The target was the transposase from transposon Tn916.

Target sequence: MLILTNRNHKTGGKYPKDDFPSPIVEGHQSARENNMPRPSKTLSDACQSWLKSCERNELERSTMKAYRSHARIHIEPKIGDLLLTTLSRGDVRDFMDDLVDNGVSLAQVKKIMVSLRAILTEAVEREWASHNVAAEIKVKRSARKDGKRVVVPTKHEIRSIIENAPASHRAMFITAIFTGMRISELRGLAWEAVDFDRKVIRVCQRADEYCEIGLPKSRAGTREIPMAPTVFSELSIWQKNAPESALGLVFPNSVGKVQNYSNIYNRVFKPMLVAEGIVGENGQAKFGIHALRHAAASLFIEQAWNPKKIQTLLGHASITMTMDVYGHLFENAEEDVSMFEKLDRELMDAGVSETLCMGFSPCG

Starting minibinder sequence: SEKEEAKEELREAMEEFREEHDPDDPRVQELLSVLEELLAAPADDLARINGKLDEAEELAAEIEGSLVVFRALMRFEQAFFS

Co-folded model of the target and the binder:
Amino acid sequence: MLILTNRNHKTGGKYPKDDFPSPIVEGHQSARENNMPRPSKTLSDACQSWLKSCERNELERSTMKAYRSHARIHIEPKIGDLLLTTLSRGDVRDFMDDLVDNGVSLAQVKKIMVSLRAILTEAVEREWASHNVAAEIKVKRSARKDGKRVVVPTKHEIRSIIENAPASHRAMFITAIFTGMRISELRGLAWEAVDFDRKVIRVCQRADEYCEIGLPKSRAGTREIPMAPTVFSELSIWQKNAPESALGLVFPNSVGKVQNYSNIYNRVFKPMLVAEGIVGENGQAKFGIHALRHAAASLFIEQAWNPKKIQTLLGHASITMTMDVYGHLFENAEEDVSMFEKLDRELMDAGVSETLCMGFSPCG
Amino acid sequence: SEKEEAKEELREAMEEFREEHDPDDPRVQELLSVLEELLAAPADDLARINGKLDEAEELAAEIEGSLVVFRALMRFEQAFFS
Repeated sequence: MLILTNRNHKTGGKYPKDDFPSPIVEGHQSARENNMPRPSKTLSDACQSWLKSCERNELERSTMKAYRSHARIHIEPKIGDLLLTTLSRGDVRDFMDDLVDNGVSLAQVKKIMVSLRAILTEAVEREWASHNVAAEIKVKRSARKDGKRVVVPTKHEIRSIIENAPASHRAMFITAIFTGMRISELRGLAWEAVDFDRKVIRVCQRADEYCEIGLPKSRAGTREIPMAPTVFSELSIWQKNAPESALGLVFPNSVGKVQNYSNIYNRVFKPMLVAEGIVGENGQAKFGIHALRHAAASLFIEQAWNPKKIQTLLGHASITMTMDVYGHLFENAEEDVSMFEKLDRELMDAGVSETLCMGFSPCG
Repeated sequence: SEKEEAKEELREAMEEFREEHDPDDPRVQELLSVLEELLAAPADDLARINGKLDEAEELAAEIEGSLVVFRALMRFEQAFFS
């Protein structure tokens, strides 16, 4: 007696179990219990069926190229031989973990998993599998341990830049470091926005990639930034030496026009970093000019400035973005212990004579 | 390459951002348009890449729930400017 492929997708929950060693029914296989033996279908068979279905739907060429790559390069070589009737949630998790361990980016892993879920949906529609074991598996890990961190200049590197910046761009780089202004805002900065009496810089325009002056794209982009004493001094000196500019620019090129970003980077910033030994593993400049803004943000956080003030100065939507990226720069386990020792002394010294906790926490 | 990884991370961030935002919001549309221009820029056109990075960061600052895009932009900048 053939009875149906009653599939025990028990209850339809997210992960109903490793479902598939069915059959089950007492005296008669009426509800279950044994599905008629079917040709054993592999995950590779589901990949092929899914790809043919996508071809029939005439998907865009770039989409089809990606889907073929997911199936043939990533899925089939690793788990394509597994039988759909025994494929488990654990097998899918192991596959996902293996992609990460072999250096596949999180972005690519997520796309491959979307394809795998679609392949298993095809398998369910063809009754080759009873349910989609990948349906609820999410790629949530930051299993990447490497280049996803933003490189922020160290204090030592920043001091080196301040000390060694060439005269032509010294005021620009010092202003970037102390204000966190975007390089496009510095390139578009006009003298009328520098108020030496109030000691503030008003950020109210920027230069685009075509060297055209324009307004900020956001309301948060229009802001006032107080000048640190060093910025005030360097801009005062620079004002006497800056090229004349019909646009009134603080940092014009030698003919008084907006400086091109590539010229600042390639002719000045990059050679300066290389000369200072601020280089990556390939011997090239360790970071771009925008890193000075990252350094400013990092320094503001280190000074424990009010998070709302940091957001305002940088024109950011959220300090969480800055802390998420830069927070690792402030981790110091020995400093943390010293802070608790200080708290302990403050609370306990009211009744305790001069017993001091000396010499705790050598750095490093 | 790190540049191709950064592009792919940005595309993923854009997909996640689209899922979480109203597709008819003009600010969302403008940010996504700038991000597409950034992805399309030639890798050696540093002025365009920098200009679009700055523009995208500024637009994202006005939109709640843009952290995933902001993080991808920072990694993109790192990859393209060493």

Every structure and outcome here was computed, and none was measured.

The first candidate put glutamate in place of Lys3 and aspartate in place of Glu62, and it was predicted to bind better. Binder position 3, in helix 1, had no lasting contact with the target in either form. The shorter acid at position 62, in helix 3, still rested against target Ser218. These contacts did not explain the gain or show which swap mattered. Both were kept.

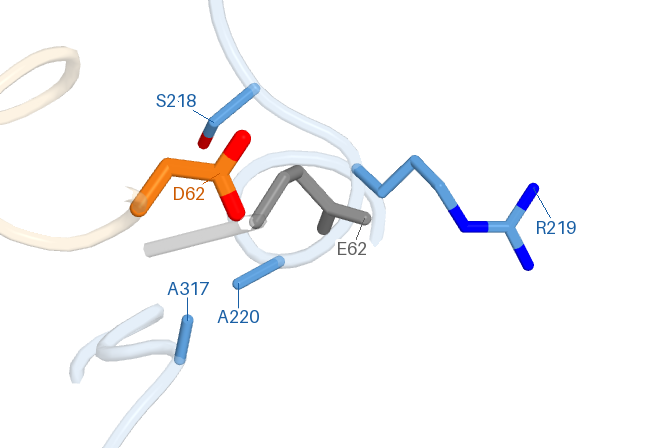
Aspartate (orange) in place of binder Glu62 (gray), with target Ser218, Arg219, Ala220 and Ala317 in blue. Here and below, any dashes link polar atoms that lie close in one sampled model; the text follows the consensus of the predictions, so the two can differ.

With tryptophan in place of Ser66, computed binding went down relative to the best design so far. The serine, in a binder loop, had only grazed target Met321, whereas the indole lay against it. Elsewhere, the hydrogen bonds between binder Glu58 and target Ser218 were rearranged, so the bulky ring may have disturbed a nearby polar site. Serine stayed.

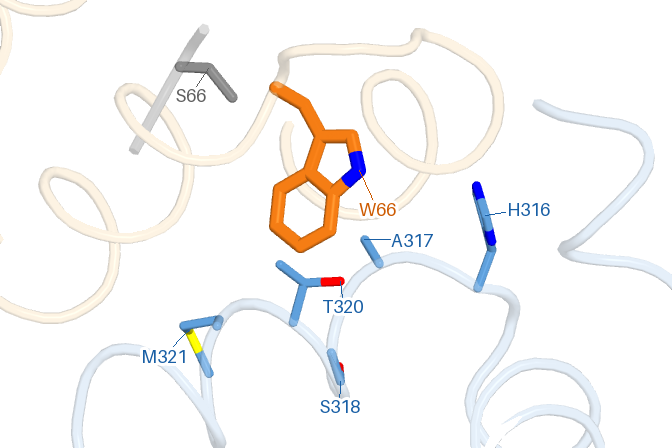
Tryptophan in place of binder Ser66, with target His316, Ser318, Thr320 and Met321.

Leucine in place of Asp54 made a far poorer predicted binder. The aspartate, in helix 3, had sat against target Arg182 and hydrogen-bonded to target Ser184 and His290. With leucine, the binder could not be placed reliably on the target. A hydrocarbon side chain cannot accept hydrogen bonds, which probably made it a poor match for this polar pocket. The swap was dropped.

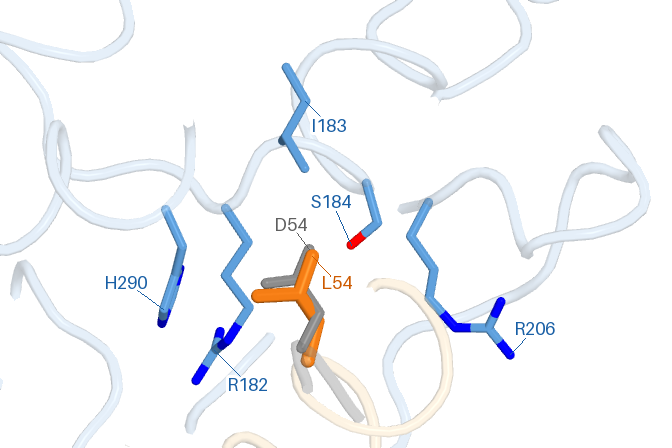
Leucine in place of binder Asp54, with target Arg182, Ile183, Ser184, Arg206 and His290.

Glutamate in place of Asp54 was predicted to boost binding. It kept the hydrogen bonds to target Ser184 and added one to the backbone of target Ile183, while the bond to target His290 gave way to simple packing. The extra methylene may have helped the carboxylate reach the backbone while preserving a negative charge beside target Arg182. This became the best design so far.

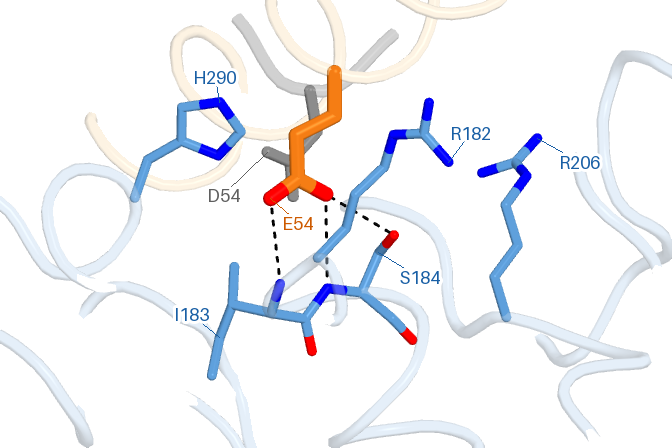
Glutamate in place of binder Asp54, with target Arg182, Ile183, Ser184, Arg206 and His290.

Glutamine in place of Arg48 left computed binding about the same. The arginine, in helix 3, had leaned on target Glu209, which the glutamine scarcely reached. That contact and the positive charge apparently contributed little, and arginine was retained.

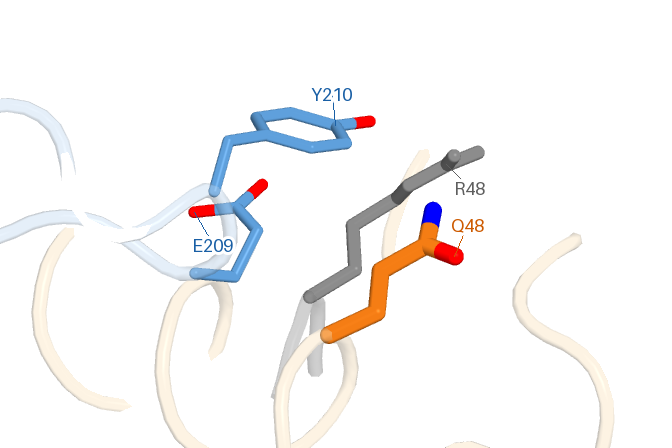
Glutamine in place of binder Arg48, with target Glu209 and Tyr210.

The next candidate, with proline in place of Leu46, was a better predicted binder. Leucine had touched target Tyr261 and Tyr265. Proline held on to Tyr265, while neighbouring binder Ala47 settled against Tyr261. Proline is often tolerated near the start of a helix, as here in helix 3, and its compact ring may have fitted this aromatic surface well. The swap was carried forward.

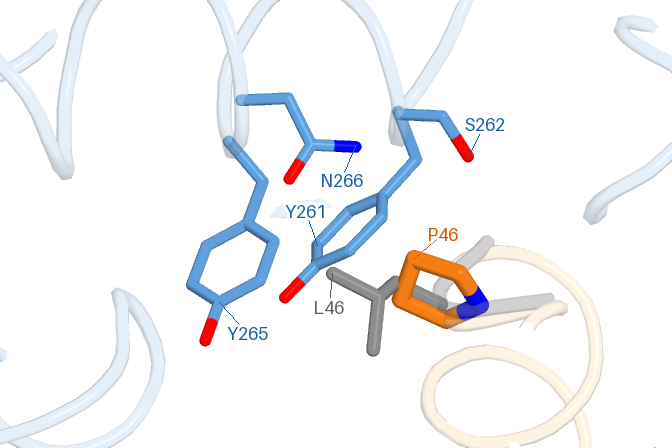
Proline in place of binder Leu46, with target Tyr261, Ser262, Tyr265 and Asn266.

Arginine in place of Glu57 was predicted to diminish binding greatly. The glutamate, in helix 3, had formed salt bridges with target Arg182 and Arg293. The new arginine found no stable partner, and the binder took up a different pose. Reversing the charge probably turned attraction into repulsion at this basic patch, and glutamate stayed.

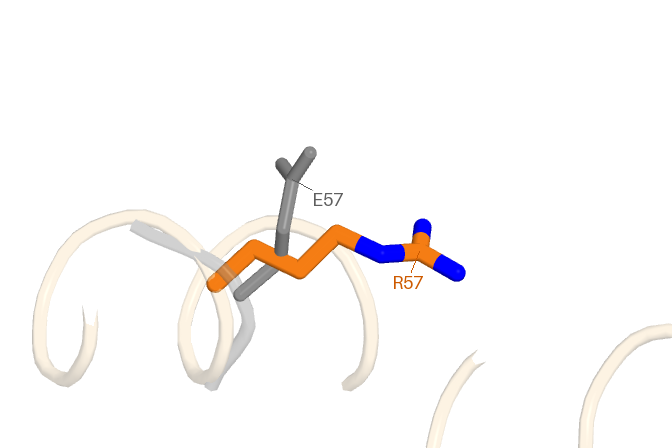
Arginine in place of binder Glu57, with the old binder laid onto the new pose and no target residue near enough to draw.

With leucine in place of Arg48, predicted binding was essentially unchanged. In the best design so far, the arginine hydrogen-bonded to target Tyr210, whereas leucine lay against target Glu209. Since charged, polar and hydrophobic residues had fared alike, this position seemed permissive. Arginine again remained.

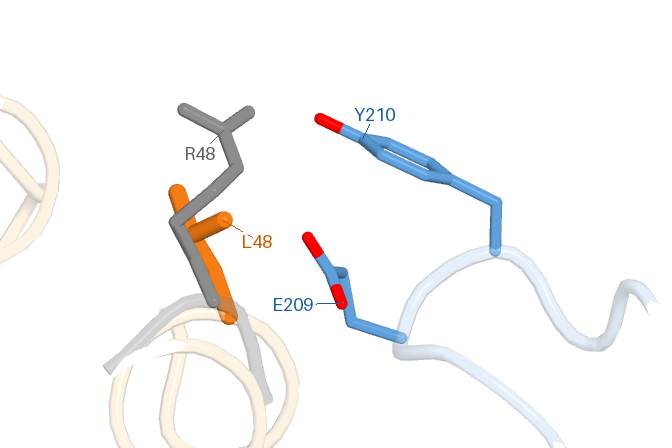
Leucine in place of binder Arg48, with target Glu209 and Tyr210.

A candidate combining glutamine in place of Glu57 with tyrosine in place of Ser82 was predicted to bind worse. Glutamine lost the salt bridges to target Arg182 and Arg293. At the binder's C-terminus, serine had brushed target Ala285 and Lys286, while tyrosine nestled against target Val151, Phe287 and Ala291. Losing the charge at position 57 was a plausible cause, given the arginine result, but the swaps were not tested separately. Neither was kept.

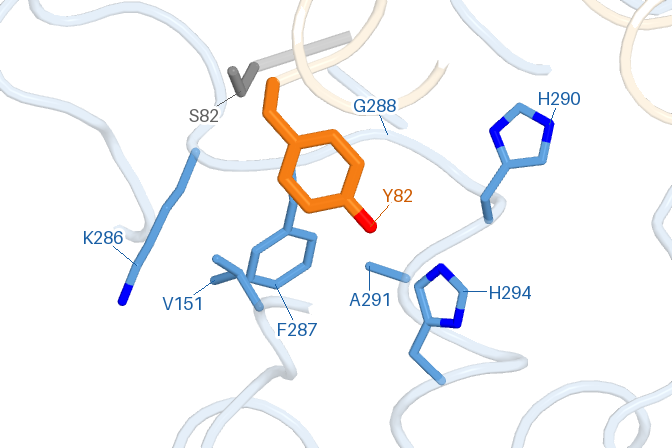
Tyrosine in place of binder Ser82, with target Val151, Lys286, Phe287 and Ala291.

Aspartate in place of Asn50, together with tyrosine in place of Phe70, made no appreciable difference to computed binding. In helix 3, the aspartate kept asparagine's contact with target Tyr261 and added hydrogen bonds to it and to the backbone of target Ile289 and His290. In helix 4, the tyrosine kept the ring's contacts with target Met321 and Val325 and hydrogen-bonded to target His316. The pose shifted, however, and binder Glu55 lost its salt bridge to target Arg206. Gains and losses may have cancelled, and the pair was set aside.

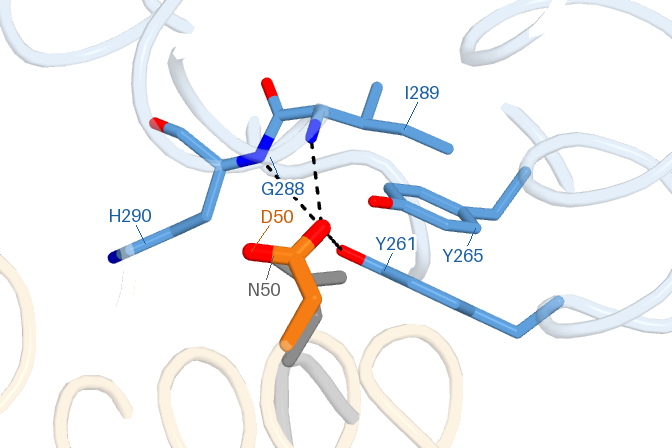
Aspartate in place of binder Asn50, with the old binder laid onto the new pose beside target Tyr261, Gly288, Ile289 and His290.

Lysine in place of Arg71 and serine in place of Gln78 came next, and computed binding went up. Both positions lay in helix 4. Arginine had formed a salt bridge with target Asp324, which lysine only skimmed. Serine preserved glutamine's contacts with target Val150 and Val151, including the hydrogen bond to the Val151 backbone. The contacts offered no clear reason for the gain, and both swaps entered the best design so far.

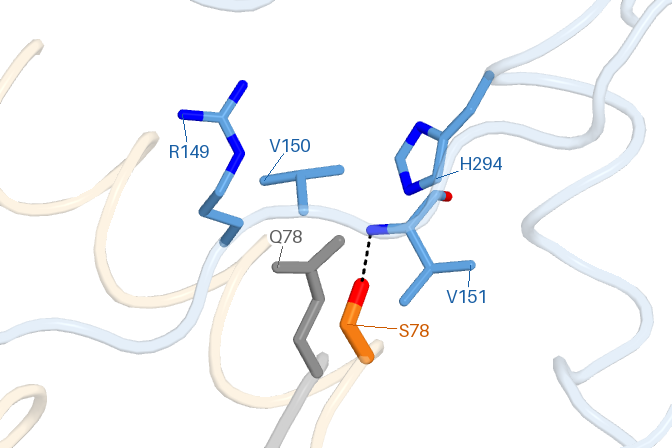
Serine in place of binder Gln78, with target Arg149, Val150, Val151 and His294.

Proline in place of Ala60, paired with aspartate in place of Arg75, gave a poorer predicted binder. Position 60 traded a faint contact with target Met321 for equally faint ones with target Ser218 and Ala317. Position 75, in helix 4, stayed against target Lys148. The binder shifted, and its Glu30 and Lys52 lost their salt bridges to target Lys217 and Glu209, respectively. A proline this late in helix 3 may have distorted it, although the aspartate could also have contributed. Both were discarded.

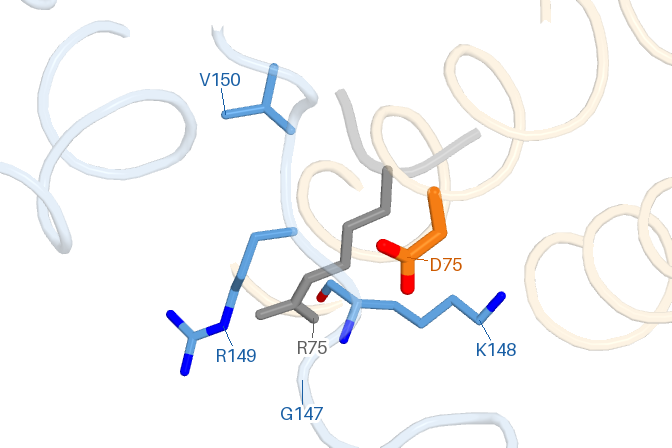
Aspartate in place of binder Arg75, with target Gly147, Lys148, Arg149 and Val150.

With leucine in place of Pro46 and phenylalanine in place of Ala60, computed binding went down sharply. Leucine touched target Tyr265 as proline had, and phenylalanine pressed against target Met321, which alanine had hardly reached. Meanwhile, binder Leu53 lost contact with target His290, and binder Ser78 with target Val150. Leucine had already been less favored at position 46, and the large ring may have added to the cost by unsettling the fit. Neither swap was adopted.

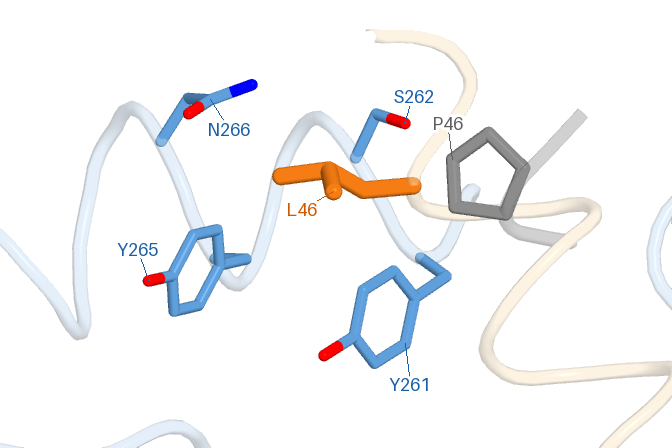
Leucine in place of binder Pro46, with target Tyr261, Ser262, Tyr265 and Asn266.

A candidate with histidine in place of Lys52 and tryptophan in place of Phe81 was predicted to bind far worse. Histidine, in helix 3, gave up lysine's salt bridge to target Glu209. Tryptophan, in helix 4, kept phenylalanine's contacts with target Tyr261, Tyr265 and Gly288 and also reached target Phe287. Binder Leu53 and Glu55 came away from target His290 and Arg206, respectively. The lost charge, the larger ring or both could have been responsible, and the pair was rejected.

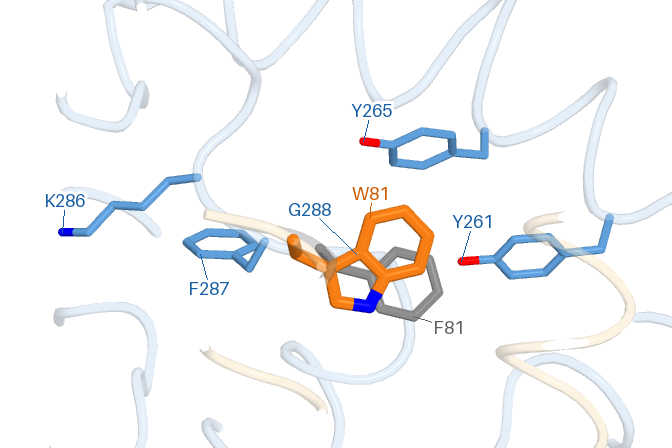
Tryptophan in place of binder Phe81, with target Tyr261, Tyr265, Phe287 and Gly288.

The best design overall carried Glu3, Pro46, Glu54, Asp62, Lys71 and Ser78, and it was predicted to bind far better than the starting design.

Final sequence: SEEEEAKEELREAMEEFREEHDPDDPRVQELLSVLEELLAAPADDPARINGKLEEAEELAADIEGSLVVFKALMRFESAFFS

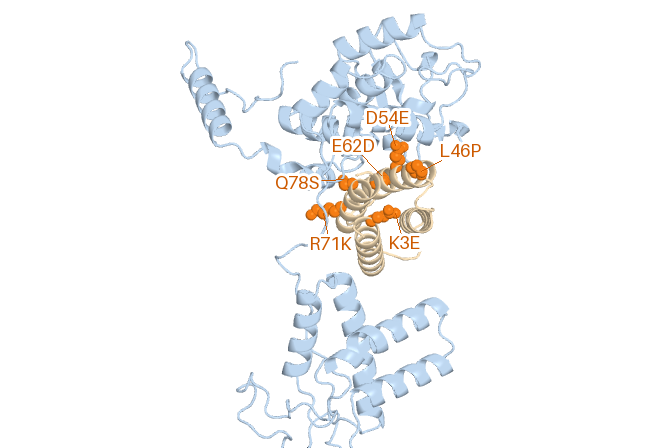
The whole final complex, with the target pale blue, the binder pale orange and the side chains that differ from the start as orange spheres.

The predictions favored a binder whose helix 3 presented acids to the target's basic, polar surface. Binder position 54 did best with glutamate, which reached target Ile183 and Ser184, and position 57 with glutamate facing target Arg182 and Arg293. Binder Glu58, never varied, added hydrogen bonds to target Lys217 and Ser218. Around these acids, the favored design set Pro46 and Phe81 against the target's Tyr261 and Tyr265 patch, hydrophobic Leu67 and Phe70 against target Met321, polar Ser78 at the target Val151 backbone, and positive Lys52 opposite target Glu209. Of these surrounding choices, only the proline was tested alone. Binder position 48 tolerated varied chemistry.

The predictions argued against removing or reversing the charge at binder positions 54 and 57, and against tryptophan at 66. Less certainly, because they came in pairs of swaps, they also disfavored proline or phenylalanine at 60, histidine at 52, aspartate at 75 and larger rings at 81 and 82. Overall, they favored keeping the acidic centre intact over adding bulk around it.